Biochemist: The target is a Lon N-terminal domain-containing protein from Sphingomonadales.

Its sequence, possibly a single domain, is MRLSIFPLPGALLFPGLHLPLHIFEPRYQAMISDAMARDRRIGMIQPSDDEDGLYAVGCIGRIVEVEAMEDGRYNLVLEGVSLFRILRELEVTTLFRQVEAELIALPSPDDLSLGRRAALEAESRRFADAAGYAVDWDAVARLDDESLVNGVAQIAPFDAAAKQGLLEAEGIEARAELLIQLMRFFGRHDGEERVTLQ

The starting antibody Fv is VH: QVQLLESGAVLARPGTSVKISCKASGFSLTLYQMHWVKQRPGQGLEWIGGNYLELGIKMYDPKFQGRVTITADTSTSTVFMELSSLRSEDTAVYYCARQQGYMLLYWGQGTLVTVSS VL: DIQMTQSPSSLSASVGDRVTITCKASQDIDDILSWYQQKPEKAPKSLIYYSDMRADGVPSRFSGSGSGTDYTLTISSLQPEDFATYYCLQQVSPPLTFGGGTKVEIK

The two are predicted to dock like this:
């Protein structure tokens, strides 16, 4: 499928989650205007360390809320729809990049094992406590497994490479396992860890 | 049109609790971080806490931890802040605000809480 | 906690003056700083975010600058409606912290 892409360092979108964005660059203003006239979908993709390079896997975001500014800027919210893999980058005349992509078909997610779910909640609690944050754990307990896994993956203050690894994990069980390992590694160190409500 | 409408002024006795409402319209409450900000008479702005309903996340300034509770009712699109064990220094205007990116873009009109002995 | 030190705490100025207000953070806040204007008995109004981006509808006489720990709000030609109190806010790390405010008064 043809997909307009937004290469944004450090901002990753996971399926079922939401990502608020501010769009100020003219090329991406054009991309959002184009998407609004079509299917309201853009591909979020992480730039690689190579010049103009891209990671192979990203997430399709659907624009679910938008506030247009008088000067052409946008405030918007993306909802993660599905993962995609870049097959090739297209030669285009638009200000924004476009790719040929294929959807990554995930099997219907099985629930996490009760043990894995409990471990993820326990590690997330310890991680949040170490940062000094209160969390509504009753509300967290009501999240389905996929929402919990992808939510923690999206908001935890891991570096872009770690988040890219989480995005590329095959299924929510594998993603949860990697999350637990990352939280044990980072949560056991009293280093500078940023936790934002953004 | 995005609007945040707070509940009316409150006169309270020390040691009691107050619960302030912030009714949101023009946006989906679960999609945005919501914040509460305190301002004592003639003083500056002070962040109390916030929440992100999609993931059940709440954050409180340590100075208010244990006395403040932020809750919501998505069916009425309303966020609440409850402050317990009221003291004279809790006399203030309390604002709710919706975050957009890295700013508090939309603000409620403020709720005056007066704590008198 | 990140402390925000705002200066001056007050200043007197005339219409047409250039006004400069500073905020210093106790640590690097990665340009995640916003500025607010507040008039008496009114809610704050957003002016600037990401250190230097104007909110929608904010006049071009308002500008922000800075990086790291040092940030500045500038009003290039003060207008009668600009007499107010101004606050900075960091949002890089909870708890979110405001500067102490700068009251801009008529000379």
């Amino acid at each position: 499928m043809r997909l307009s892409i937004f290469p944004l360092p450090g901002a990753l979108l996971f399926p079922g989650l939401h990502l608020p964005l501010h769009i100020f660059e003219p090329r991406y203003q054009a991309m959002i205007s184009d998407a609004m006239a079509r299917d309201r979908r853009i591909g979020m993709i992480q730039p690689s360390d190579d010049e103009d390079g891209l990671y192979a896997v990203g997430c399709i975001g659907r624009i679910v809320e938008v506030e247009a500014m008088e000067d052409g800027r946008y405030n918007l919210v993306l909802e993660g729809v599905s993962l995609f893999r870049i097959l090739r980058e297209l030669e285009v005349t638009t200000l924004f990049r476009q790719v040929e992509a294929e959807l990554i078909a995930l099997p219907s997610p099985d629930d996490l094992s009760l043990g894995r779910r409990a471990a993820l909640e326990a590690e997330s609690r310890r991680f949040a406590d170490a940062a000094g944050y209160a969390v509504d754990w009753d509300a967290v307990a009501r999240l389905d497994d996929e929402s919990l896994v992808n939510g923690v993956a999206q908001i935890a203050p891991f570096d872009a490479a770690a988040k890219q690894g989480l995005l590329e994990a095959e299924g929510i069980e594998a993603r949860a396992e990697l999350l637990i390992q990352l939280m044990r590694f980072f949560g056991r160190h009293d280093g500078e860890e940023r936790v934002t409500l953004q | 049109q995005v609007q945040l409408l707070e509940s009316g002024a409150v006169l309270a006795r020390p040691g009691t609790s107050v619960k302030i409402s912030c009714k949101a319209s023009g946006f989906s409450l679960t999609l945005y971080q919501m914040h509460w900000v305190k301002q004592r008479p003639g003083q500056g702005l002070e962040w109390i806490g916030g929440n992100y309903l999609e993931l059940g996340i709440k954050m409180y300034d340590p100075k208010f931890q244990g006395r403040v509770t932020i809750t919501a009712d998505t069916s009425t699109s309303t966020v609440f802040m409850e402050l317990s064990s009221l003291r004279s220094e809790d006399t203030a205007v309390y604002y709710c605000a919706r975050q957009q990116g890295y700013m508090l873009l939309y603000w409620g009109q403020g709720t005056l809480v007066t704590v008198s002995s | 906690d990140i402390q925000m030190t705002q200066s001056p705490s007050s200043l007197s100025a005339s219409v047409g003056d250039r006004v400069t207000i500073t905020c210093k953070a106790s640590q690097d806040i990665d340009d995640i700083l916003s500025w607010y204007q507040q008039k008496p008995e009114k809610a704050p109004k957003s002016l600037i975010y990401y250190s230097d981006m104007r909110a929608d509808g904010v006049p071009s006489r308002f500008s922000g600058s800075g990086s790291g720990t040092d940030y500045t709000l500038t009003i290039s030609s003060l207008q009668p409606e600009d007499f107010a109190t101004y606050y900075c806010l960091q949002q890089v790390s909870p708890p979110l912290t405001f500067g102490g405010g700068t009251k801009v008064e008529i000379k």

Where is the site?

Structural biologist: It spans strands, helices, loops and the C-terminal tail. Every structure and binding effect here is computed, not measured. Antibody residues carry HC or LC, for heavy or light chain, and the rest are the target's. Numbering is sequential along each chain.

Biochemist: HC Gly56, in CDR-H2, makes a backbone hydrogen bond with Asp136. Would HC G56L improve, impair or maintain binding?

Structural biologist: It is predicted to improve it. The bond survives, and the leucine packs against Ala139, Val140 and Leu143, probably burying a hydrophobic patch glycine cannot reach. This becomes the working design.

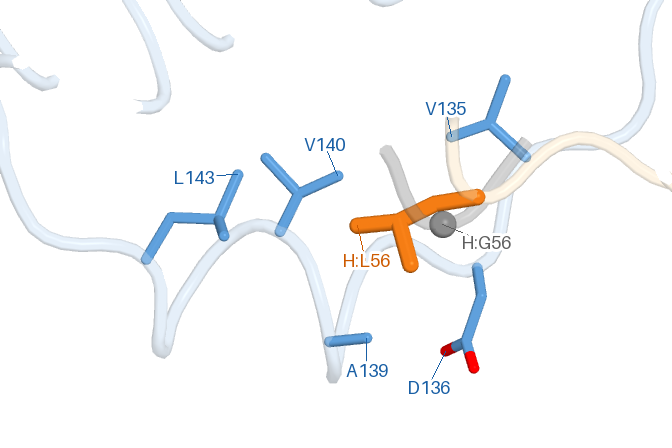
HC G56L near Asp136, Ala139, Val140 and Leu143, with the old side chain gray, the new orange and target residues blue. In every panel, a dashed line is a polar contact in that particular model; the text counts only contacts that most of the models share.

Biochemist: HC Phe27 grazes Glu65, and HC Tyr52 grazes Pro20. With HC F27L and Y52P, does the variant hold on as well?

Structural biologist: No, far less well in the prediction, and no reliable pose emerges. Proline may distort CDR-H2, but either change could be responsible.

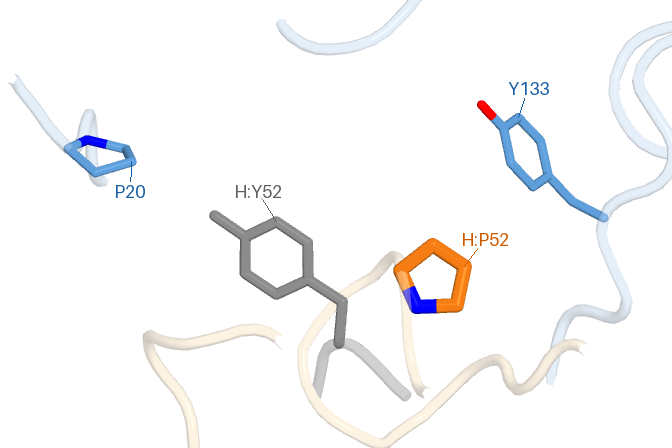
HC Y52P overlaid on the working design's pose, near Pro20 and Tyr133.

Biochemist: HC Lys58 hydrogen-bonds with Ala134, backbone to backbone. Does HC K58R diminish binding?

Structural biologist: No, predicted binding is undiminished. Arginine keeps that bond, which needs no particular side chain. The lysine stays.

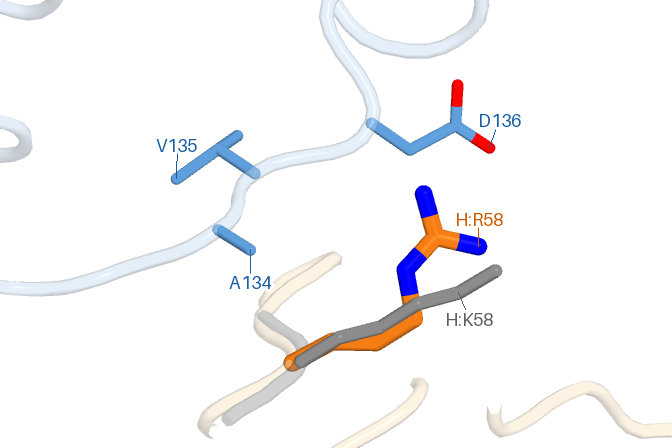
HC K58R near Ala134, Val135 and Asp136.

Biochemist: LC Met53 rests against Phe24. Is LC M53V affinity-enhancing, affinity-reducing or neutral?

Structural biologist: Affinity-reducing, as modelled. Valine only brushes Arg73 and seems too short to reach Phe24. LC Tyr50 picks up that ring, apparently without compensating.

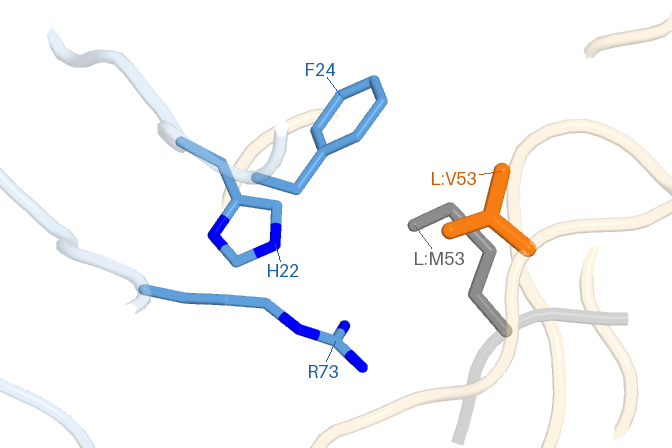
LC M53V near His22, Phe24 and Arg73.

Biochemist: LC Asp31 has no lasting target contact. Does LC D31G bind more tightly or loosely than the working design?

Structural biologist: Neither; computed affinity is about level. Glycine makes no lasting contact either, so there is probably little to lose. The aspartate stays.

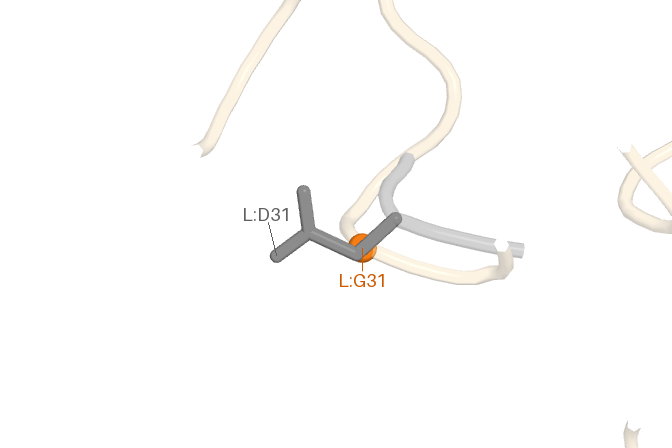
LC D31G, with no target residue close enough to draw.

Biochemist: HC Leu55 lies against Ile155, while HC Phe27 skims Glu65. What is your estimate for HC F27Y with L55I?

Structural biologist: The pair likely impairs predicted binding. Tyrosine still skims Glu65 and isoleucine still meets Ile155, so the contacts explain neither the loss nor which change causes it.

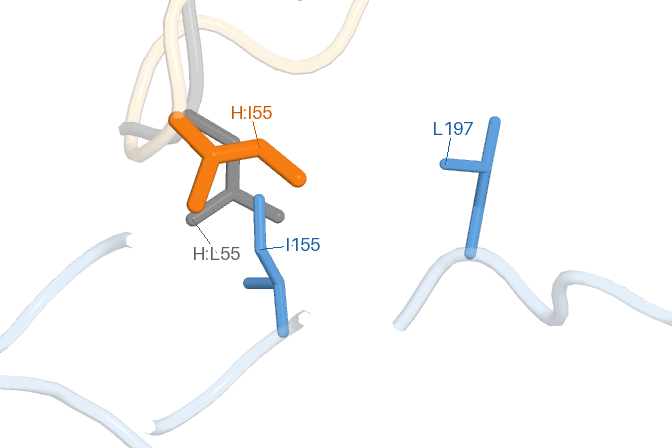
HC L55I near Ile155 and Leu197.

Biochemist: HC Tyr32 hydrogen-bonds to Glu65 and packs against it and Val77. Does HC Y32G keep its hold?

Structural biologist: No, the modelled hold is far weaker, with no dependable pose. Glycine offers neither hydroxyl nor ring, which suggests this tyrosine anchors CDR-H1 on the strands.

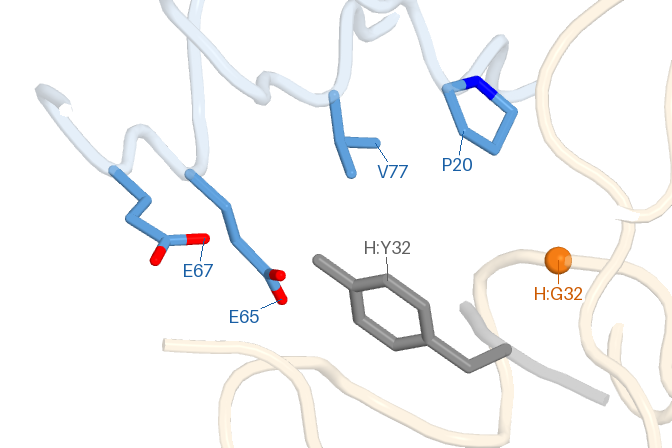
HC Y32G near Pro20, Glu65, Glu67 and Val77.

Biochemist: HC Ser28 hydrogen-bonds to Glu65 through backbone and side chain, and HC Leu31 touches His18 and Glu65. Is binding diminished by HC S28T with L31Y?

Structural biologist: No, it is predicted to be enhanced, and both changes join the working design. Threonine preserves serine's bonds. Tyrosine keeps leucine's contacts, hydrogen-bonds to His18 and reaches Val64 and Val77, while HC Glu54 gains Leu17. A polar-tipped ring plausibly suits this mixed surface, though neither change is tested alone.

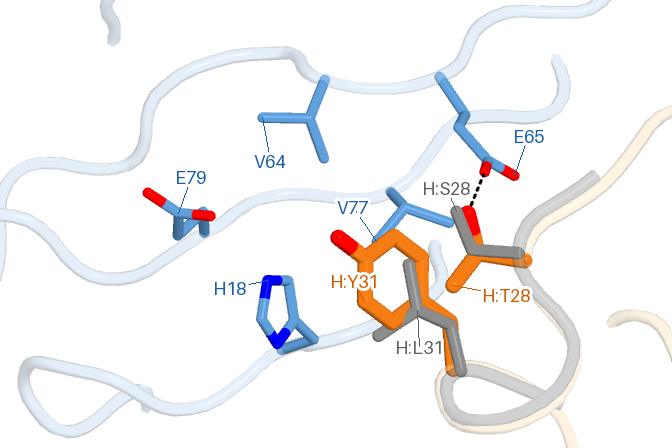
HC L31Y and S28T near His18, Val64, Glu65 and Val77.

Biochemist: Back to HC Leu55, against Ile155. How would you categorise HC L55F?

Structural biologist: Strongly affinity-enhancing, by prediction, and it is carried forward. The ring covers Gly151, Gln154 and Ile155, and HC Tyr52 now meets Ile155 too. Lacking a side chain, Gly151 probably leaves room on the helix for a broad, flat group.

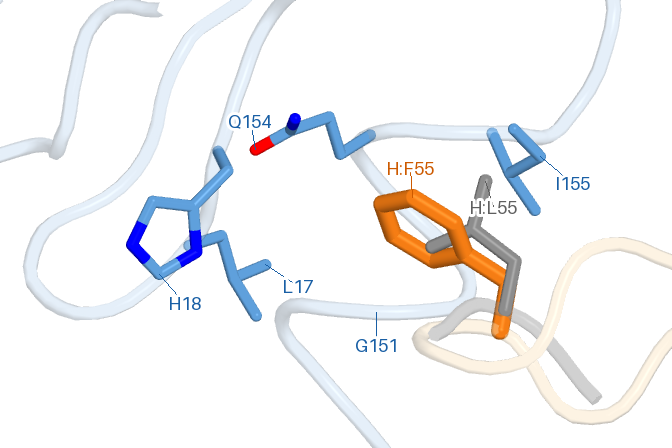
HC L55F near Gly151, Gln154 and Ile155.

Biochemist: HC Gln99 hydrogen-bonds to the Leu197 backbone, and LC Met53 contacts Phe24. Is HC Q99E with LC M53R tighter or looser?

Structural biologist: Neither in the model, so it is set aside. Glutamate loses the bond, while HC Gln100 gains one to the Leu21 backbone. Arginine still reaches Phe24, unlike valine, suggesting that length matters there.

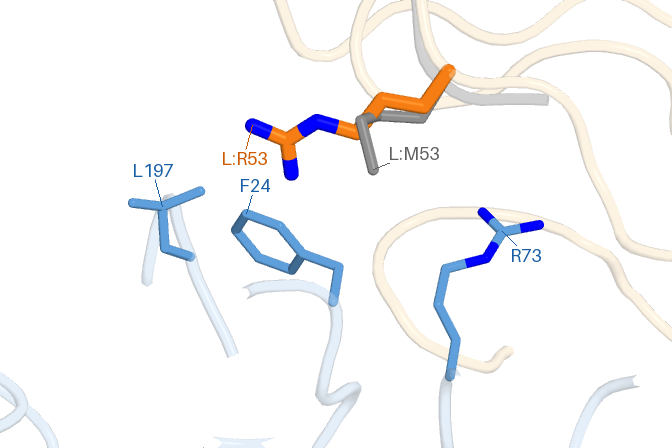
LC M53R near Phe24, Arg73 and Leu197.

Biochemist: HC Tyr52 leans on Ile155, and LC Val92 scarcely reaches Thr196. What should HC Y52L with LC V92Y do?

Structural biologist: They likely maintain predicted binding, and neither is kept. Leucine loses steady contact, while the new tyrosine packs against Arg194 and bonds to Thr196 through its backbone. Loss and gain may cancel, or both may be small.

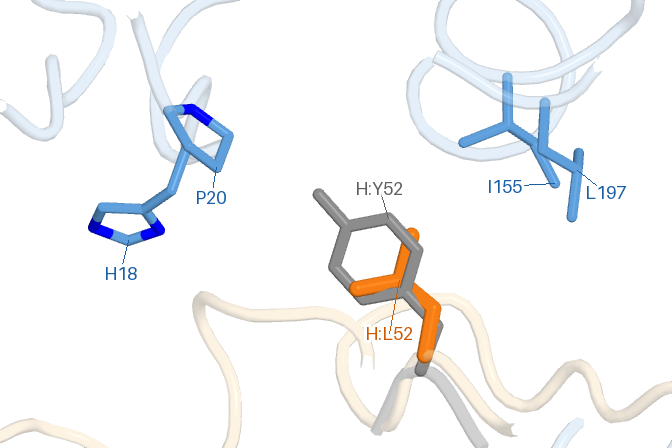
HC Y52L near His18, Pro20, Ile155 and Leu197.

Biochemist: LC Ser93 touches and hydrogen-bonds to Arg194. Does LC S93N hold on as well?

Structural biologist: Yes, about as well, computationally. Asparagine has no stable contact, and HC Gln99 loses its Leu197 bond, so these tail bonds seem to contribute little. The serine stays.

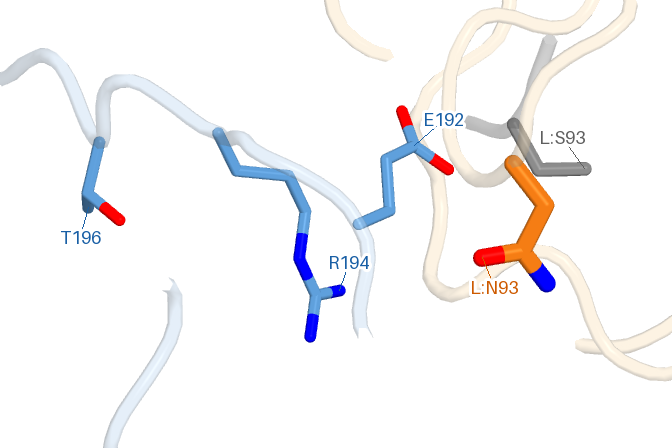
LC S93N near Glu192, Arg194 and Thr196.

Biochemist: HC Arg98 forms a salt bridge with Glu67, and HC Tyr102 packs against Thr196 and Gln198. Do HC R98Y and Y102F diminish binding?

Structural biologist: Yes, predicted binding is greatly diminished. Neither new residue keeps steady contact, and the pose shifts. HC Tyr32 loses its Glu65 bond and HC Gln33 lets go of Leu197. A ring at the base of CDR-H3 may disturb its neighbours, but the changes are not separated.

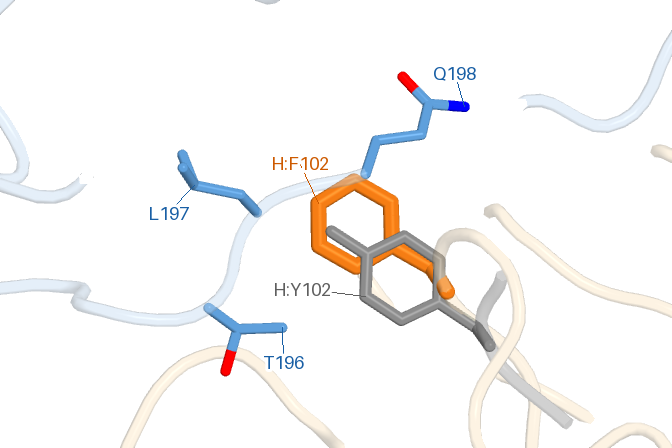
HC Y102F near Thr196, Leu197 and Gln198.

Biochemist: LC Tyr49 sits against His22 and hydrogen-bonds to it and Arg73. Which category fits LC Y49F plus HC Y102E, replacing the ring on Thr196 and Gln198?

Structural biologist: Affinity-neutral, as computed, and not adopted. Phenylalanine keeps the His22 packing without the bonds, glutamate just brushes Leu197, and HC Gln99's bond goes. The LC hydroxyl and the HC ring both look dispensable.

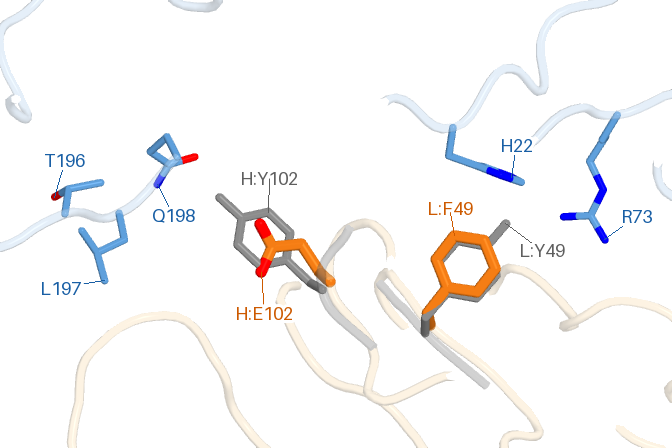
LC Y49F and HC Y102E near His22, Arg73, Thr196, Leu197 and Gln198.

Biochemist: Is HC R98Q alone, replacing Glu67's salt-bridge partner, tighter or looser?

Structural biologist: Neither; predicted affinity roughly matches the working design, which stands. Glutamine makes no steady contact. HC Gln33 and HC Gln99 lose their Leu197 bonds, while HC Gln100 gains one to Asn75. The bridge appears unnecessary.

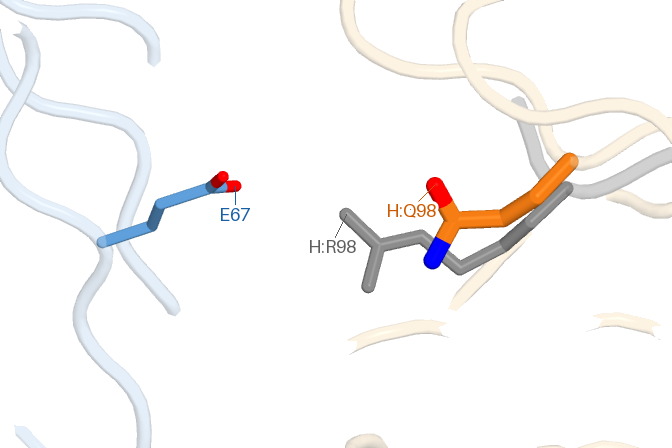
HC R98Q near Glu67.

Biochemist: And your estimate for HC R98M, at that same bridge?

Structural biologist: It likely maintains modelled binding and is not kept. Methionine has no steady contact either, and nearby contacts reshuffle: HC Tyr106 stops packing against Glu67, while HC Ile57 gains Leu197. Lost charge alone therefore seems unlikely to explain the drop with R98Y and Y102F.

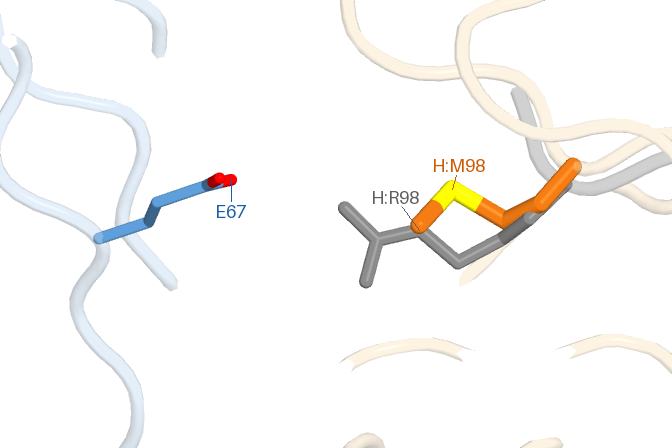
HC R98M near Glu67.

Biochemist: Which design is best overall?

Structural biologist: The one with HC S28T, L31Y, L55F and G56L, predicted to bind far better than the start, with a confidently modelled interface.

Its sequence is VH: QVQLLESGAVLARPGTSVKISCKASGFTLTYYQMHWVKQRPGQGLEWIGGNYLEFLIKMYDPKFQGRVTITADTSTSTVFMELSSLRSEDTAVYYCARQQGYMLLYWGQGTLVTVSS VL: DIQMTQSPSSLSASVGDRVTITCKASQDIDDILSWYQQKPEKAPKSLIYYSDMRADGVPSRFSGSGSGTDYTLTISSLQPEDFATYYCLQQVSPPLTFGGGTKVEIK

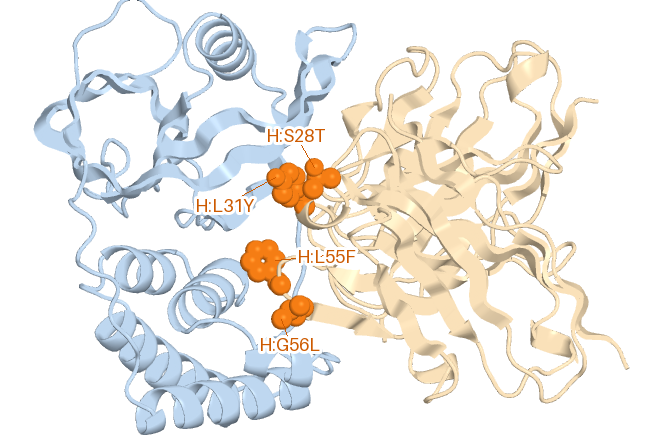
The whole final complex, target pale blue and binder pale orange, with side chains differing from the start as orange spheres.

Biochemist: So what does this target want?

Structural biologist: The predictions favor hydrophobic cover for its helices: an aromatic ring at HC 55 over Gly151 and Ile155, and leucine at HC 56 against Ala139, Val140 and Leu143. On the strands they favor tyrosine at HC 32 for Glu65 and Val77, and, as a pair, tyrosine at HC 31 by His18 with threonine at HC 28. LC 53 seems to need a side chain long enough to reach Phe24. The Glu67 salt bridge and several tail contacts appear negotiable.

They disfavor glycine at HC 32, valine at LC 53, and three HC combinations whose members cannot be blamed individually: F27L with Y52P, F27Y with L55I, and R98Y with Y102F.